Engineer: The surface this binder covers combines a helix face with neighbouring strands and loops. It belongs to a YD repeat-containing protein from Bacillales, and the sequence may be just one domain of it.

The target is: MAVFVLMLKEFEDEERVVYQYGPNEDLMGRIEYDKKNGVINQLSQIDSQEFADEFFFKRAGRRLSRMIIKENQNFVDRTTIES

The starting design, a minibinder of 92 residues, is: MIEEAKKFARKIIKFFKKNGGKKYAFLINNFKDFIKFDPEEPPNPKITYNVVLLRLEVAEDILKDSKSKEAKEVVKLIKKAIKLVRKLKKKQ

Here is the predicted structure of the unmutated complex.
């Protein structure tokens, strides 16, 4: 079964970029790349008994890491991950 | 045991410093924070079990297709660390 993870850029500045991630726009957690310290953090989890945050956070983190490492820190506004 | 997982993290950092340096600086920084992780200290909002698991799983993903014997050995350490951290998370 294919499951899509939606990522929407919430904002980006000189110190960080923040993405919302989740199964749909109404049910999102928040992931952050802290540019100053060079680390990925979680700002909030998906709050749902139907959708496990860990599944979505893992995939959002992988996509964000690819933007950082392989895409020259080119943080797109919207992307989806098919699993 | 959190200390055993930190031991794996130190080995993972050593690998990335040796084999990638600047290219993998992002990962080195993420794991340095993990070495400082202590679940018994009041709160570190940046380093949770979920964040630790993410950082381990990202490292595994980057290395999983490597043909290097050293990278394959590090992936085995990463998988062991993931299992250990998941076990610790369940106990919380």
């Amino acid at each position: 079964m294919a499951v899509f993870v939606l990522m929407l850029k919430e904002f980006e500045d000189e110190e960080r970029v923040v993405y919302q991630y989740g199964p749909n726009e109404d049910l999102m957690g928040r992931i952050e790349y802290d540019k100053k310290n060079g680390v990925i953090n979680q700002l909030s989890q998906i709050d749902s008994q139907e959708f496990a945050d860990e599944f979505f956070f893992k995939r959002a983190g992988r996509r964000l890491s690819r933007m950082i490492i392989k895409e020259n820190q080119n943080f797109v506004d919207r992307t989806t991950i098919e699993s | 045991m959190i200390e055993e997982a930190k031991k794996f993290a130190r080995k993972i950092i050593k690998f990335f410093k040796k084999n990638g340096g600047k290219k993998y600086a992002f990962l080195i920084n993420n794991f340095k924070d993990f070495i400082k992780f202590d679940p018994e200290e009041p709160p570190n909002p940046k380093i949770t079990y979920n964040v630790v698991l993410l950082r381990l799983e990202v490292a595994e993903d980057i290395l999983k297709d490597s043909k290097s014997k050293e990278a394959k050995e590090v992936v085995k350490l990463i998988k062991k660390a993931i299992k250990l951290v998941r076990k610790l998370k369940k106990k919380q």

How do they fit together?

Analyst: Binder F26, on helix 2, sits in a largely hydrophobic patch. Helix 3 lies against target F57, K58 and G61, and helix 4 reaches target E54. Binder N30 and R55 hydrogen-bond to the backbone of target I40, on a strand. All structures and effects of sequence changes here come from computation, not measurement. Each candidate is compared with the template, the best design so far.

Engineer: The first change is D33→K, on helix 2, where the aspartate only grazes target V39. What happens?

Analyst: Computed binding goes down sharply, and the candidate cannot be placed reliably on the target. So faint a contact does not explain the loss, though the charge reversal may matter.

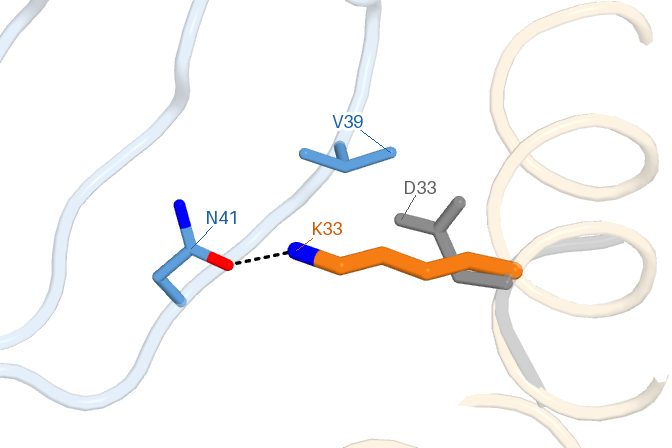
D33→K near target V39 and N41, with the old side chain gray, the new one orange and target residues blue. Dashes in these pictures mark polar contacts in a single prediction; some don't hold up in repeat predictions, and the text doesn't count them.

Engineer: What about F26→I? That ring rests against target Y33, I40, S65, I68 and I69.

Analyst: The candidate ranks lower. Isoleucine keeps those neighbours except S65. Binder N50 picks up target E54, but binder N30 loses its hydrogen bond to the I40 backbone. The smaller, branched side chain probably fills the patch less well than a broad ring.

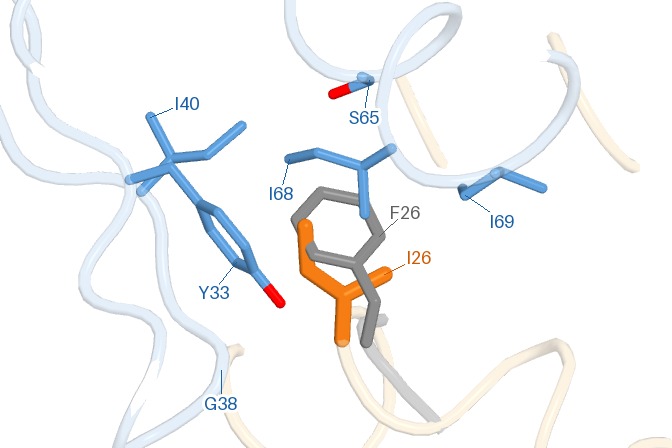
F26→I among target Y33, I40, S65, I68 and I69.

Engineer: On helix 3, L54 lies against target F57, K58 and G61. How does L54→Y fare?

Analyst: It is predicted to bind far worse, with no dependable bound arrangement. Target G61 has no side chain, which lets the helices approach closely, and tyrosine may be too bulky for that gap.

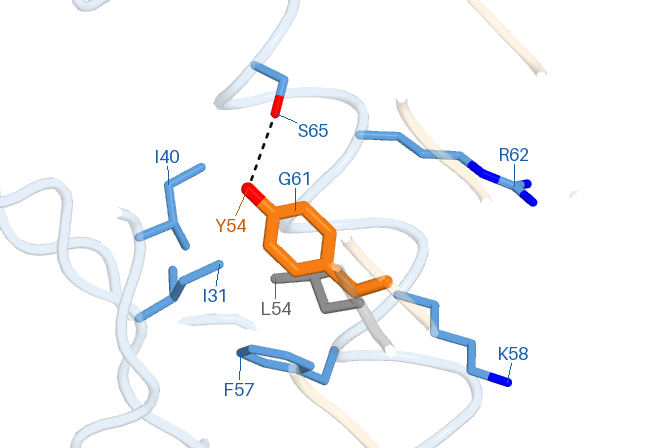
L54→Y facing target I40, F57, K58 and G61.

Engineer: R86, on helix 4, forms a salt bridge with target E54 but is also near the positive target K58. What does R86→K do?

Analyst: Computed binding stays about level, so the template keeps arginine. The lysine makes no lasting contact with the target. Losing an attraction and a repulsion together may roughly cancel out.

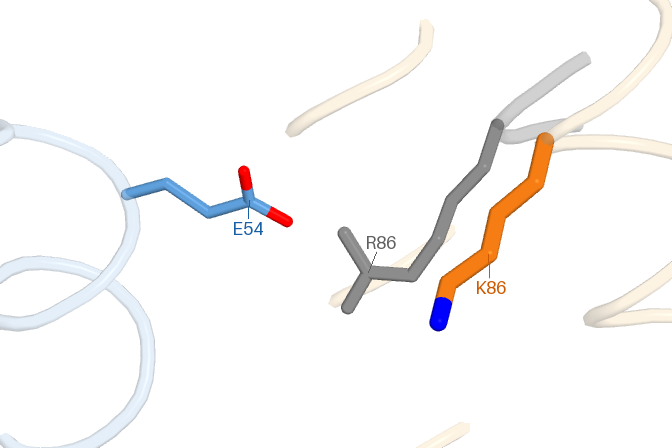
R86→K beside target E54.

Engineer: And V51→Y, on helix 3, where valine touches target N41 and F57?

Analyst: That is predicted to diminish binding greatly. The binder's placement becomes too uncertain to read new contacts. Valine sits between a target strand and helix, where a large ring probably lacks room.

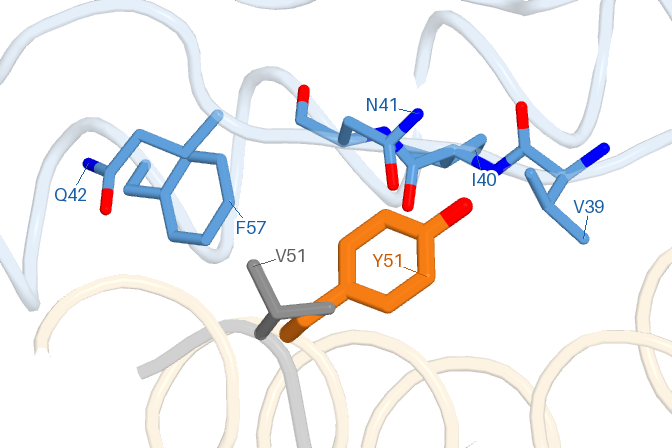
V51→Y laid onto the earlier design's pose, with target I40, N41, Q42 and F57.

Engineer: Suppose the leucine against target F57, K58 and G61 becomes an acid, L54→E?

Analyst: The candidate ranks far lower, and no trustworthy complex emerges. Although K58 is nearby, burying a carboxylate likely costs more than pairing with it could repay. Together with the tyrosine result, this suggests a site suited to a nonpolar side chain of moderate size.

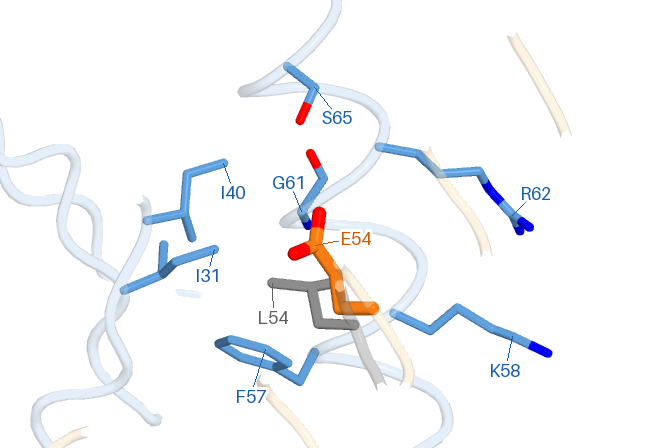
L54→E facing target I40, F57, K58 and G61.

Engineer: I62, also on helix 3, just brushes target I69. What comes of I62→Y?

Analyst: It is predicted to bind about as well, and isoleucine stays. Tyrosine lies against target I69 and K70, and binder N30 adds a hydrogen bond to the backbone of target G38. The added contacts bring no clear benefit, perhaps because they lie at the rim of the interface.

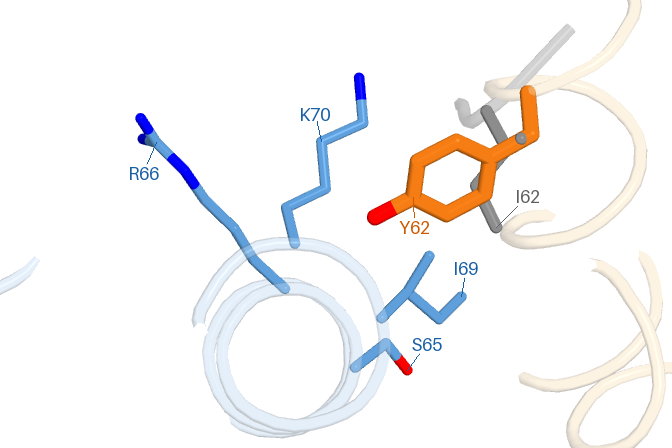
I62→Y near target S65, R66, I69 and K70.

Engineer: K89, on helix 4, has a salt bridge to target E54. How does K89→R compare?

Analyst: Computed binding goes up, and this candidate becomes the template. Arginine bridges to the same glutamate, so the contacts alone do not explain the gain. Its longer reach and flat guanidinium group may give better geometry with the carboxylate.

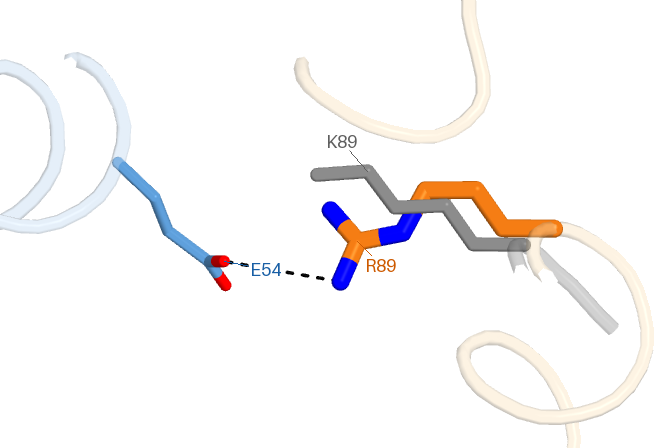
K89→R beside target E54.

Engineer: With R89 in place, the next change is E57→D on helix 3. The glutamate touches target K58 and sits near the similarly charged target E54.

Analyst: This is predicted to boost binding greatly, so D57 joins R89 in the template. Aspartate still touches K58, is no longer close to E54, and forms a salt bridge with target R62. Binder L54 also reaches target I40. Shortening the side chain by one carbon appears to trade a repulsion for an attraction.

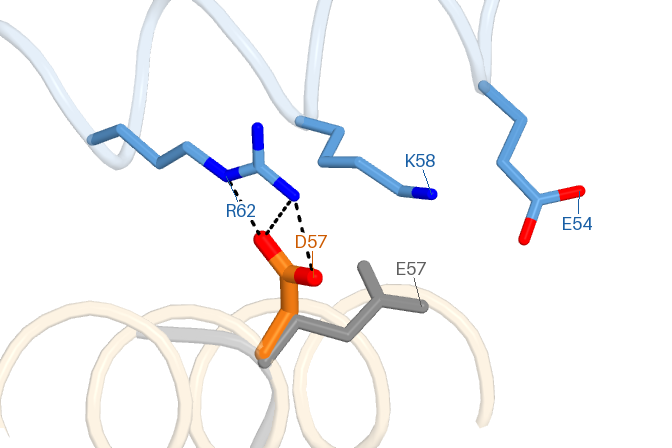
E57→D among target E54, K58 and R62.

Engineer: On helix 2, N30 hydrogen-bonds to the backbone of target I40. What follows from N30→D?

Analyst: The candidate is predicted to bind worse. Aspartate keeps a bond to that backbone and rests against target V39, so no lost contact accounts for it. A charged group may be harder to strip of water at the strand than a neutral amide.

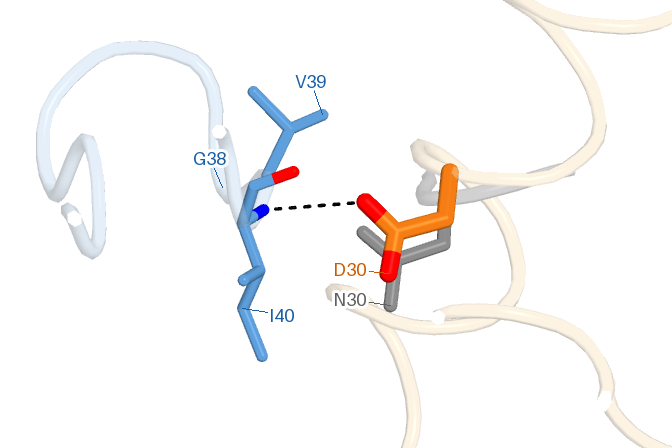
N30→D alongside target G38, V39 and I40.

Engineer: What does D33→K do on the present template? The aspartate still has only a glancing contact with target V39.

Analyst: It again ranks far lower, without a reliable placement on the target. Whatever lysine disturbs, D57 and R89 do not make up for it.

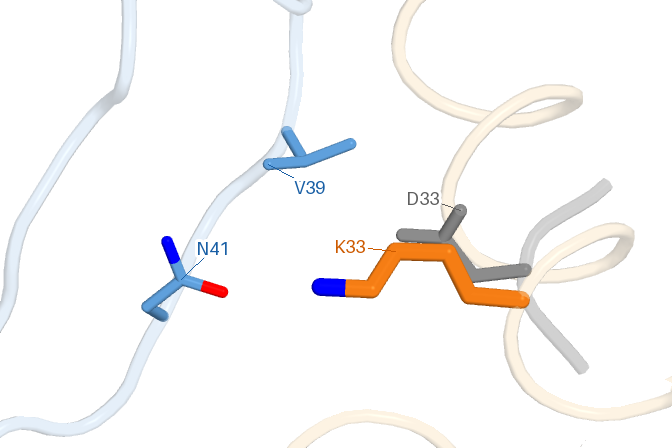
D33→K near target V39 and N41.

Engineer: Nearby on helix 2, N29 lightly touches target N37, G38 and V39. What about N29→Y?

Analyst: Computed binding drops steeply. Tyrosine skims the same residues, so the contacts leave the drop unexplained. Possibly the ring finds no pocket there and hinders the seating of helix 2.

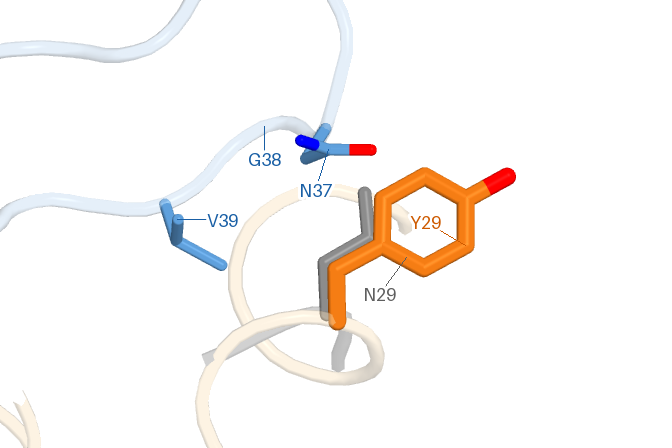
N29→Y next to target N37, G38 and V39.

Engineer: I82, on helix 4, has no consistent contact with the target. How does I82→R turn out?

Analyst: It is predicted to bind much worse. Arginine does not engage the target either, yet the interface shifts. Binder K46 loses its salt bridge to target E32, and both K46 and binder R55 let go of target N41. Meanwhile binder N50 gains contacts with target Q42 and F57, and binder D57 bridges to target K58. The new charge may disturb the packing of the binder's own helices.

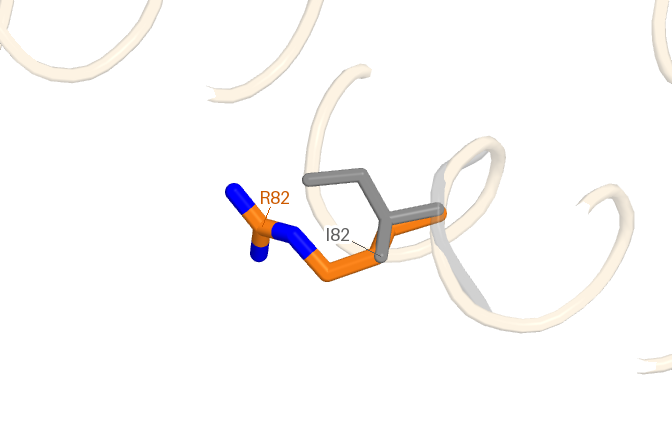
I82→R, with no target residue close enough to be drawn.

Engineer: V75, on the same helix, also lacks a regular partner on the target. And V75→I?

Analyst: That candidate ranks lower. Isoleucine remains off the interface, while binder D65 gains a salt bridge to target K70. This does not explain the decline, though the extra carbon might crowd the binder's interior.

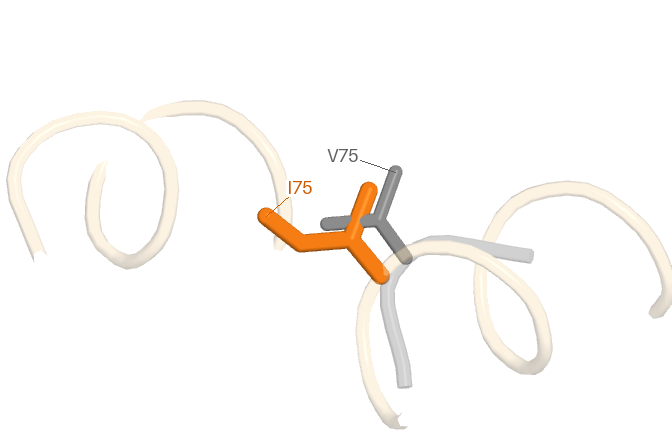
V75→I, with no target residue near enough to show.

Engineer: What happens with R89→V, at the arginine paired with target E54?

Analyst: The change is predicted to diminish binding. Valine holds no contact with the target, and binder R86 takes up a bridge to E54, apparently without fully compensating. Position 89 seems to favor a long, positive side chain.

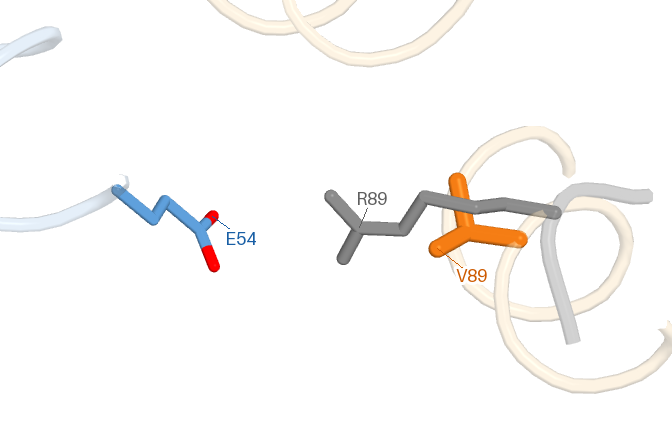
R89→V beside target E54.

Engineer: Next is D33→Q, replacing the aspartate that grazes target V39 with a neutral amide.

Analyst: Computed binding falls a long way. Glutamine only brushes target V39 and N41. Binder R55 loses its bond to the target I40 backbone, and binder K46 parts from target E32 and N41. New contacts form from binder N29 to the target N37 backbone and from binder N50 to target Q42 and F57. Since lysine and glutamine both remove a negative charge, the aspartate may help position the binder's own positive side chains.

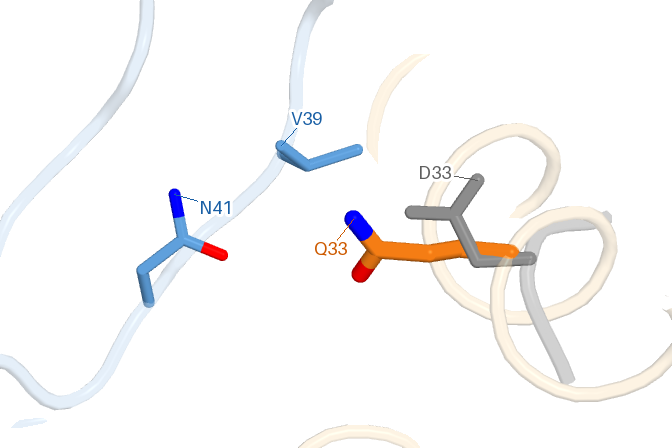
D33→Q near target V39 and N41.

Engineer: D57 touches target K58 and bridges to target R62. What does D57→A do?

Analyst: It ranks lower, so the template keeps aspartate. Alanine still touches K58, and binder R86 gains a bridge to target E54, but the R62 bridge is gone. Alanine cannot repel E54 either, which suggests that aspartate contributes a real attraction as well as relief from repulsion.

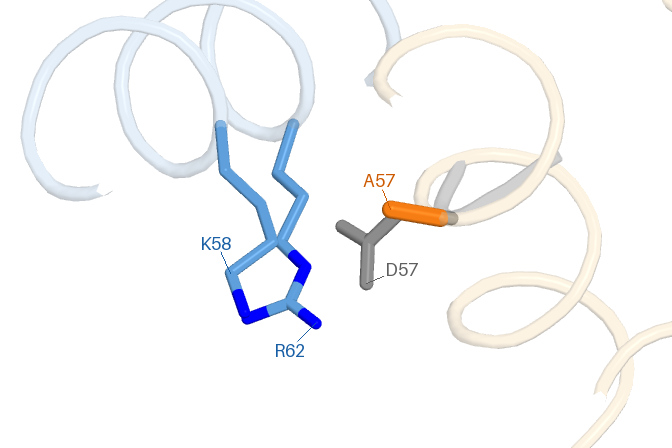
D57→A beside target K58 and R62.

Engineer: Which design comes out best overall?

Analyst: The one carrying E57→D and K89→R. It is predicted to bind far better than the starting design, and its interface is modelled with confidence.

Its sequence is: MIEEAKKFARKIIKFFKKNGGKKYAFLINNFKDFIKFDPEEPPNPKITYNVVLLRLDVAEDILKDSKSKEAKEVVKLIKKAIKLVRKLRKKQ

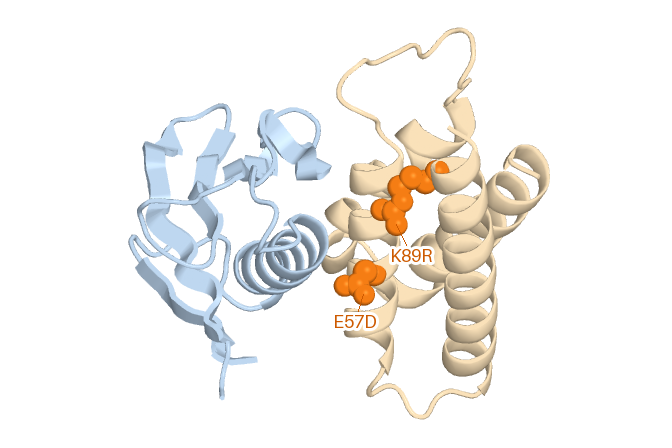
The whole final complex, with the target pale blue, the binder pale orange and the side chains from E57→D and K89→R as orange spheres.

Engineer: So what does this target want from a binder?

Analyst: The predictions favor a closely fitted nonpolar centre: an aromatic ring at binder position 26 against target Y33, I40, I68 and I69, leucine at 54 over target F57 and G61, and a compact valine at 51. Along the strands, they favor a neutral amide at 30 and a network in which binder N30 and R55 bond to the target I40 backbone while binder K46 pairs with target E32. On the target helix, they reward carefully placed charges, with a short acid at 57 for target R62 and arginine at 89 for target E54.

They disfavor tyrosine at binder positions 29, 51 and 54, and an acid at 30 or 54. They also favor keeping binder D33, V75 and I82, which have little or no contact with the target but may hold the binding surface in shape.